# Reshaping a minibinder against a turtle Siglec-14

The starting design is a 63-residue minibinder that lays a helix, a loop and a strand against sialic acid-binding Ig-like lectin 14 from Chrysemys picta bellii. Every structure and binding outcome here is computed, not measured.

Target sequence: MWVPGASQMPPSTKLCIEIILALLCQGRLCQAPVYQIQVPSRVTAQQGLCVLLPCNFTANFESSGVTYKYWFLGDDDRDSSPAVDTTDPGRVLWDPGGRIRLVWEAPDDCSLRISDVRARDRDRYYFCFEKGDFKYTYPETQPLVDVTGEAGGPWRAQQD

Starting design: MSFEETLKRYERIYNEFKNDPSLKPPGFPNEEFDKFKLTIEVEANGRKAYLIYEKGKQYIEFE

A model of the two together, with the target as the first chain:
Amino acid sequence: MWVPGASQMPPSTKLCIEIILALLCQGRLCQAPVYQIQVPSRVTAQQGLCVLLPCNFTANFESSGVTYKYWFLGDDDRDSSPAVDTTDPGRVLWDPGGRIRLVWEAPDDCSLRISDVRARDRDRYYFCFEKGDFKYTYPETQPLVDVTGEAGGPWRAQQD
Amino acid sequence: MSFEETLKRYERIYNEFKNDPSLKPPGFPNEEFDKFKLTIEVEANGRKAYLIYEKGKQYIEFE
């Protein structure tokens, strides 16, 4: 007496994988990627004060890994230049010391705060994110931080 | 998000921001801070507006 047990080629396992993949495809993973950013075209910043650049973005793209956020000056290269600020601990900063910071941890937030504003902060800025192996840059949206006014006084020491 | 919804979002954010104690560094003169004017320029879909904070008032100017 024998019955050759078919080692079940697992059609149920293959079907479960196909069902899991289909469920992932029915979720946000199957949506076409949408890359939108909302940020003012210009904010005024007075020397010596703090300014906020309010910003949010969409990247409806699920992948493995941590999302890294980057701000760069408008003429800088995202791959080789220092970042204005970033959540990537390995990237060199343009102005280290915490004066310029991404202020919120929400995954869709890109808001940037500049404290003790200096004349050199006047520039166009652009945003880039990285998740897993994927990078996206918002090249046509480069807000201007326009630095105005004389805040002058002894508390504003030269620190260059 | 629509242009109008974007402006309302920025209004809310900046109302909270203007009350942040870190806005003004220690030792910044109060007289110069009272002259503070902030302009947020928003441009989208061929429309442009300025959200302005001046002398404790907030208002919007449309182009």

The binder's first helix sets Tyr10, Ile13, Tyr14 and Phe17 on a patch around target Leu52 and Pro54. Binder Phe28, Phe33 and Phe36 gather around target Leu49, while the first strand pairs with the backbone of target Ser41, Arg42 and Thr44. Each step swaps binder residues in the parent sequence, the best design so far.

## Step 1: Glu41Asp

Strand residue Glu41 hydrogen-bonds to target Ser41 and forms a salt bridge with Arg42. What does a shorter acid do?

Prediction: Computed binding goes down, and no reliable pose emerges. Shorter reach may matter in this background. The parent sequence stays.

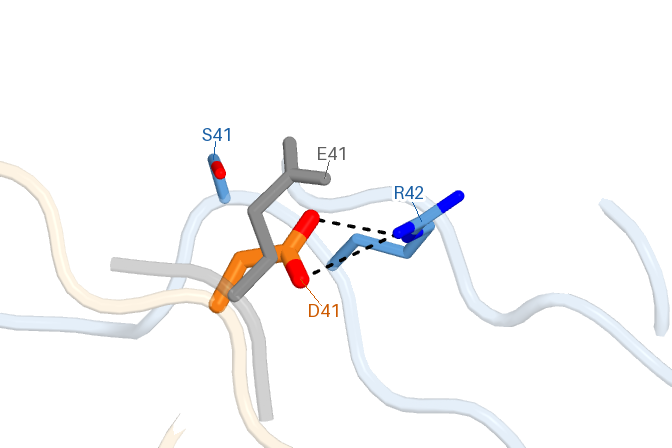
Glu41Asp near target Ser41 and Arg42, with the old side chain gray, the new one orange and target residues blue. Only one of the repeated predictions is pictured each time, with dashes for its possible hydrogen bonds; the text goes by what most predictions agree on, which may be fewer bonds.

## Step 2: Asn15Glu, Phe36Tyr, Glu41Asp

Helix residue Asn15 makes no lasting contact, and loop residue Phe36 touches target Gln46 and Leu49. What if both change along with Glu41?

Prediction: The variant comes out ahead and becomes the parent sequence. Tyr36 adds target Gly48 and Ala151, while Asp41 keeps the Arg42 salt bridge but loses Ser41. The pose shifts, moving binder Leu23 from target Cys50 to Trp104 and Arg113. Tyrosine's extra reach may help, though it is not tested alone.

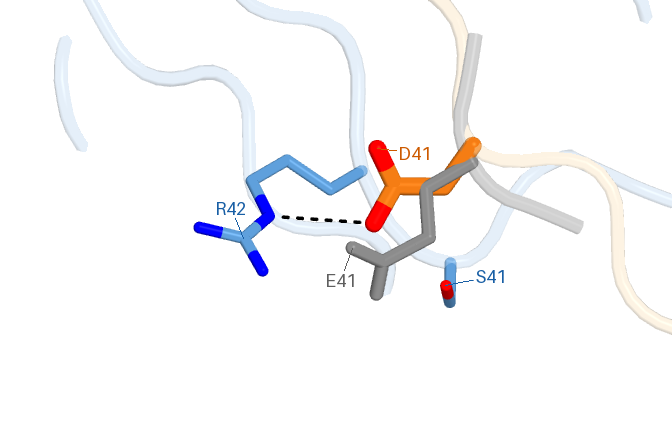
Glu41Asp beside target Ser41 and Arg42.

## Step 3: Tyr36Ile, Asp41Glu, Phe62Val

Tyr36 covers the target's Leu49 loop, Asp41 pairs with target Arg42, and Phe62 has no stable contact. How do two branched side chains and a longer acid fare?

Prediction: Computed binding drops sharply, leaving no dependable pose. Losing the ring at 36 is one possible cause.

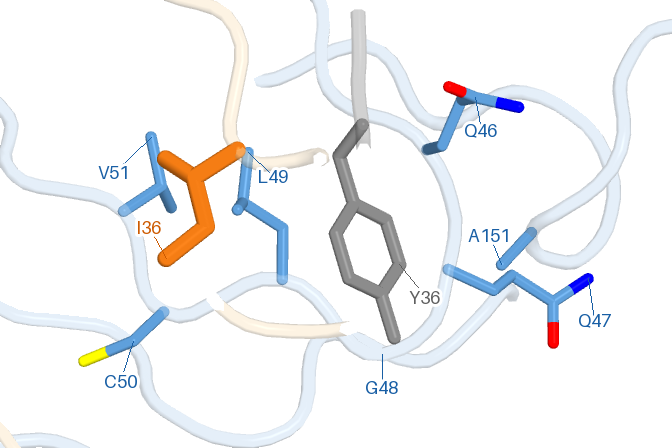
Tyr36Ile overlaid on the parent pose, near target Gln46, Leu49 and Ala151.

## Step 4: Glu16Asp, Lys37Ala, Lys48Ile

Glu16 rests on target Trp104, Lys37 bonds through its backbone to target Gln46, and Lys48 lies near the like-charged target Arg42. What follows from shortening the acid and removing both lysines?

Prediction: This design falls far behind, its placement uncertain. Any relief of charge repulsion appears outweighed.

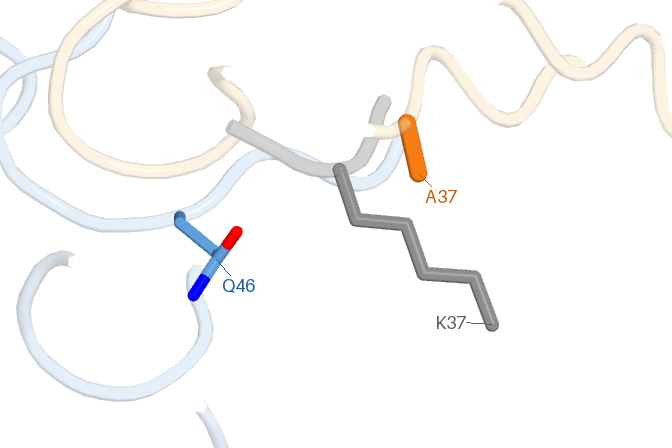
Lys37Ala overlaid on the parent pose, beside target Gln46.

## Step 5: Glu16His, Lys35Glu, Leu38His

Glu16 meets target Trp104, Lys35 grazes target Gln46, and Leu38 nestles against target Ala45, Leu49 and Val51. Do two histidines and a charge reversal suit these sites?

Prediction: The swaps are predicted to impair binding severely, with no clear pose. Polar histidine may fit poorly in Leu38's greasy surroundings.

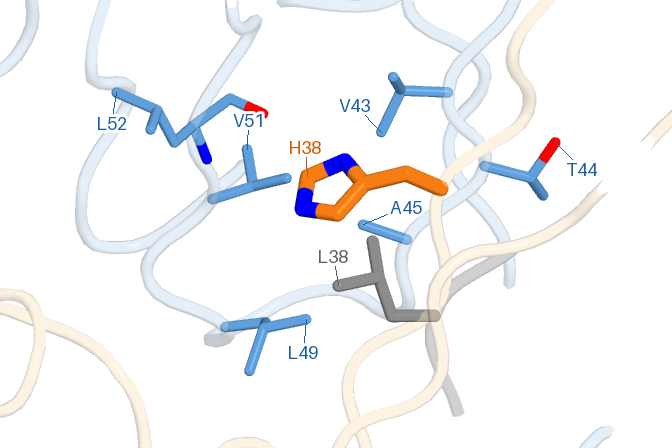
Leu38His overlaid on the parent pose, among target Ala45, Leu49 and Val51.

## Step 6: Pro25Ala, Ile40Leu, Glu43Arg

Loop residue Pro25 touches target Ser115. On the strand, Ile40 contacts target Pro40 and Val43, and Glu43 hydrogen-bonds to target Ser41. What if all three change?

Prediction: Computed binding falls steeply, and the docking is unresolved. A looser loop or altered strand packing could be responsible.

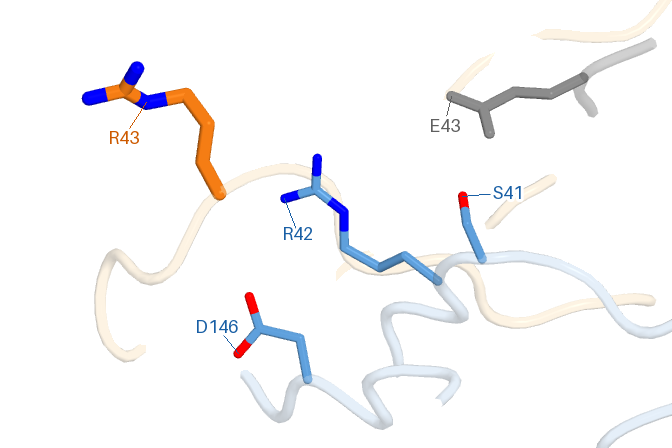
Glu43Arg overlaid on the parent pose, near target Ser41, Arg42 and Asp146.

## Step 7: Pro29Thr

In the parent sequence, loop residue Pro29 has no persistent target contact. Does threonine here matter?

Prediction: Computed binding goes up, and the swap is kept. Thr29 also lacks steady contact, but neighboring Phe28 gains target Leu49, perhaps because the loop is freer. Target Arg42 loses both its salt bridge to binder Asp41 and its closeness to binder Lys48.

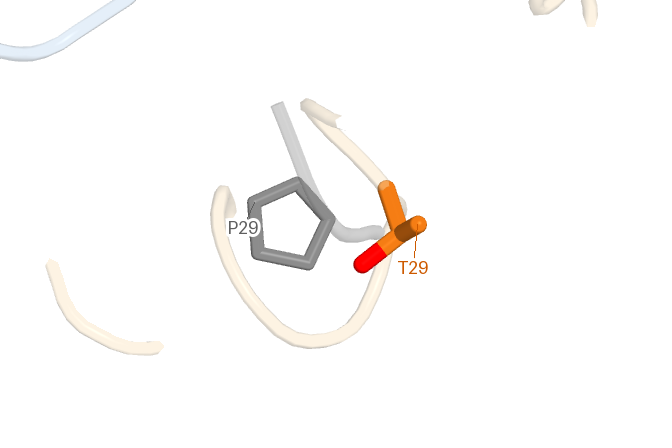
Pro29Thr, with no target residue near enough to draw.

## Step 8: Lys24Trp, Tyr36Phe, Thr39Val

Lys24 leans on target Cys50, Tyr36 spans target Gln46 to Leu49, and Thr39 pairs backbones with target Thr44. How does a more hydrophobic trio do?

Prediction: It lands far behind, without a trustworthy pose. Tryptophan's bulk or the missing tyrosine hydroxyl might explain this.

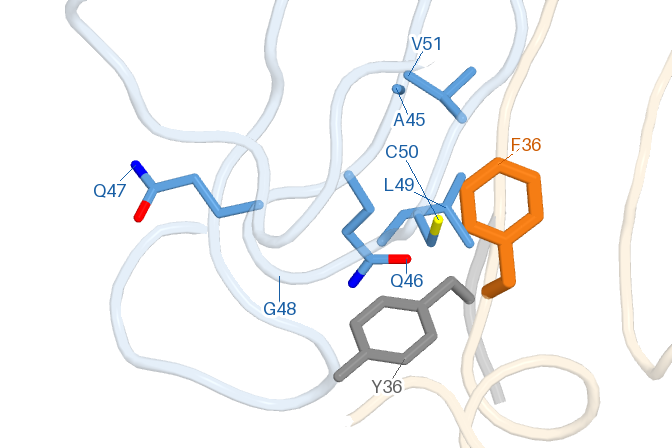
Tyr36Phe overlaid on the parent pose, along target Ala45 to Val51.

## Step 9: Tyr36Gln, Lys37Ala, Glu43Ser

Tyr36 and Lys37 both meet target Gln46, while Glu43 now only brushes target Ser41. What do smaller side chains bring?

Prediction: Computed binding goes far down. Gln36 touches only target Leu49, Ala37 keeps part of the backbone bonding to Gln46, and Ser43 has no steady partner. Binder Phe33 and Leu38 also lose target Leu49, suggesting that the hydrophobic cluster loosens.

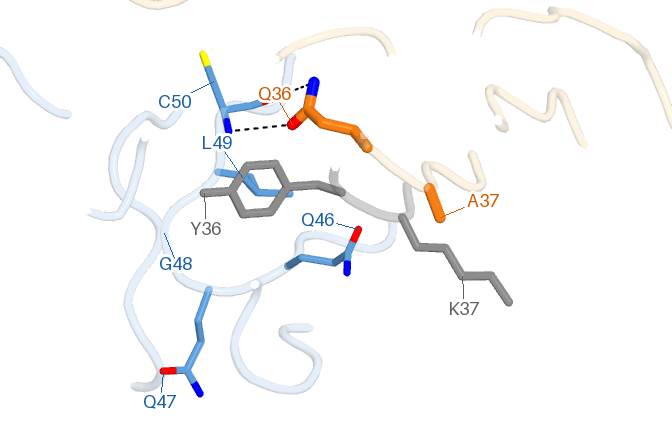
Tyr36Gln and Lys37Ala beside target Gln46 to Cys50.

## Step 10: Tyr10Phe, Phe33Leu, Tyr36Ile

Tyr10 lies against target Pro40 and Pro54, and Phe33 and Tyr36 share target Leu49. What happens when these aromatics are trimmed or replaced?

Prediction: A large loss of binding is predicted, with no settled pose. Aliphatic side chains may cover target Leu49 less well than rings.

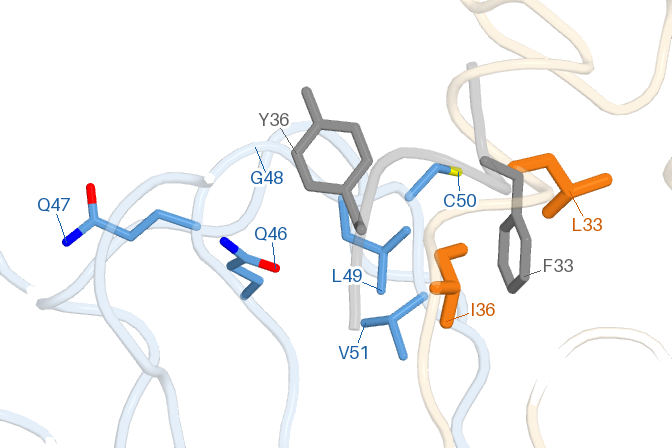
Tyr36Ile and Phe33Leu overlaid on the parent pose, around target Gln46 to Val51.

## Step 11: Glu16Arg, Leu23Ile, Lys37Leu

Glu16 and Leu23 both touch target Trp104, Leu23 also meets target Val103 and Arg113, and Lys37 bonds to target Gln46. How are new charge and branching received?

Prediction: The variant trails by a wide margin and cannot be placed reliably. Packing around target Trp104 may be disturbed.

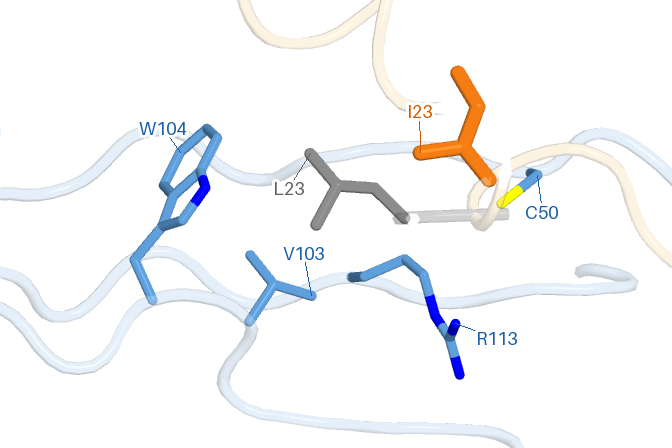
Leu23Ile overlaid on the parent pose, near target Val103, Trp104 and Arg113.

## Step 12: Tyr10Gln, Tyr14Trp, Glu43Leu

Both helix tyrosines contact target Pro54, Tyr14 hydrogen-bonds to the backbone of target Leu52, and Glu43 skims target Ser41. What does replacing them do?

Prediction: Computed binding plunges, and the pose is uncertain. Plausibly, glutamine offers less packing surface and tryptophan cannot reproduce the hydroxyl's bond.

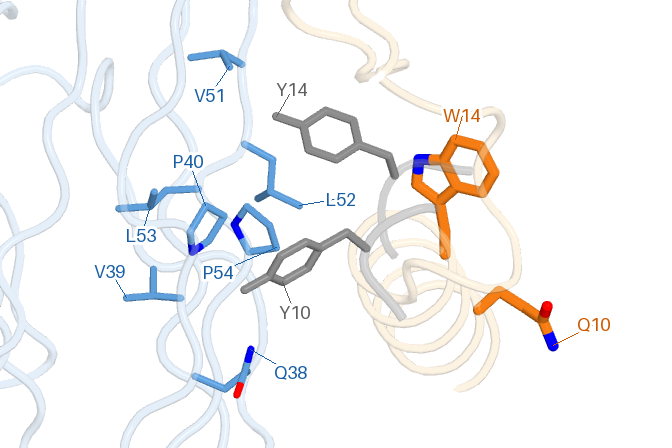
Tyr10Gln and Tyr14Trp overlaid on the parent pose, near target Pro40, Leu52 and Pro54.

## Step 13: Tyr36Ile, Lys37Glu, Thr39Ser

Tyr36 leads into the strand where Lys37 and Thr39 pair with target Gln46 and Thr44. How does this stretch respond to new side chains?

Prediction: The design comes out far behind, lacking a credible pose. Besides the lost ring, glutamate and serine may support a strand less well.

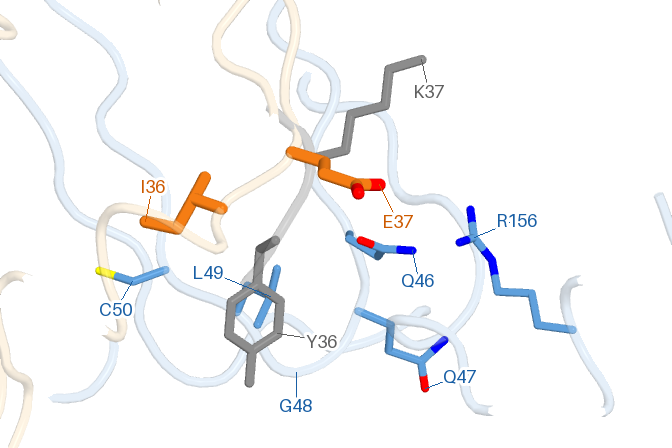
Tyr36Ile and Lys37Glu near target Gln46 to Cys50 and Arg156.

## Step 14: Lys8Glu, Ile13Leu, Thr39Ile

On the helix, Lys8 has no regular contact and Ile13 touches target Pro54 and Trp104. Thr39 holds target Thr44 through its backbone. What does this combination do?

Prediction: It is predicted to improve binding and becomes the parent sequence. Leu13 and Ile39 keep the same partners, and Glu8 gains none. Binder Phe17 adds target Trp104, and Asp41 regains its bridge to target Arg42, with binder Lys48 again nearby. Subtle repacking or isoleucine's preference for strands may contribute, but no swap is isolated.

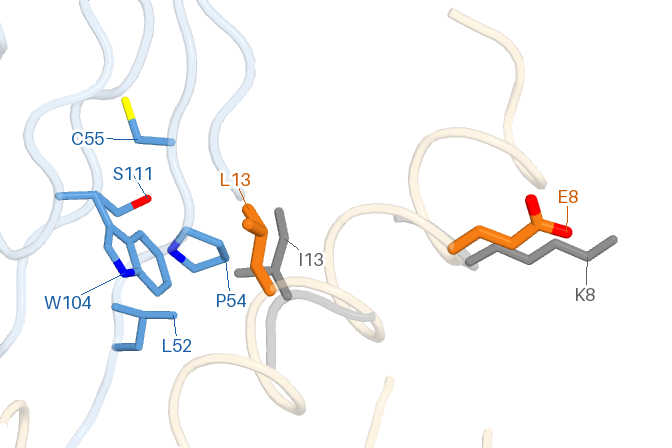
Ile13Leu and Lys8Glu, with target Leu52, Pro54 and Trp104.

## Step 15: Gly27Ser, Phe28Ala, Asp41Glu

Loop residue Gly27 has no steady partner, Phe28 touches target Leu49, Cys50 and Trp155, and Asp41 bridges to target Arg42. What comes of resizing all three?

Prediction: Computed binding declines heavily, with no convincing pose. Removing Phe28's ring probably costs packing, though the other swaps may contribute.

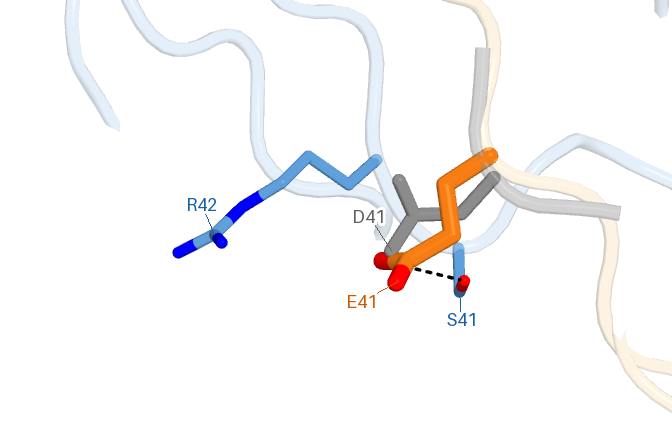
Asp41Glu beside target Ser41 and Arg42.

## Step 16: Phe17Leu

Helix residue Phe17 contacts target Cys50, Val51, Leu52, Trp104 and Arg113. How does leucine compare?

Prediction: This swap alone puts the design far behind, with no reliable placement. Leucine is hydrophobic too, so the ring's size and flat shape likely matter.

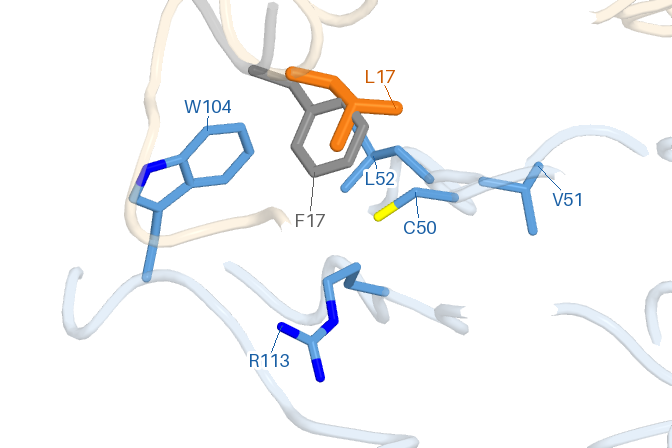
Phe17Leu overlaid on the parent pose, among target Cys50, Val51, Leu52, Trp104 and Arg113.

## What this target wants from a binder

The best design comes from step 14 and is far ahead of the start in the prediction. It carries Lys8Glu, Ile13Leu, Asn15Glu, Pro29Thr, Phe36Tyr, Thr39Ile and Glu41Asp.

Final design: MSFEETLERYERLYEEFKNDPSLKPPGFTNEEFDKYKLIIDVEANGRKAYLIYEKGKQYIEFE

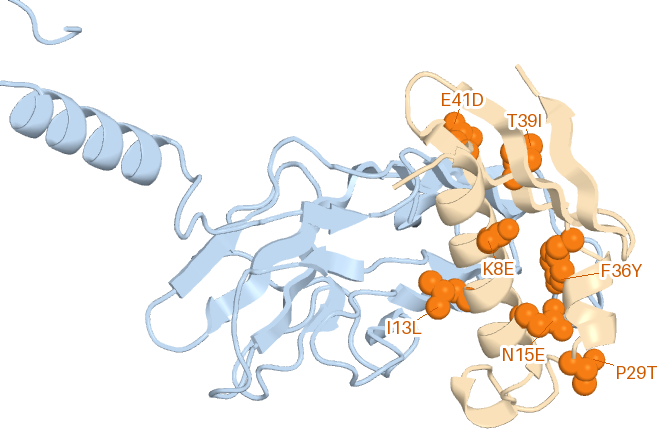
The final complex, target pale blue and binder pale orange, with side chains that differ from the start as orange spheres.

The predictions favor aromatic packing, most clearly binder Phe17 against target Leu52 and Trp104. Tyr10, Leu13 and Tyr14 cover target Pro54, while Phe28, Phe33, Tyr36 and Leu38 surround target Leu49, although the evidence for these comes from combined swaps.

They also favor a binder strand, from Lys37 to Asp41, that pairs with the backbone of target Gln46, Thr44 and Arg42. Branched isoleucines fit at 39 and 40, and an acid at 41 faces target Arg42, with aspartate coming out ahead only alongside other swaps. In the loop, threonine is preferred to proline at 29.

The predictions argue against shrinking Phe17 and, less directly, against removing rings or adding polar side chains in the cluster around target Leu49.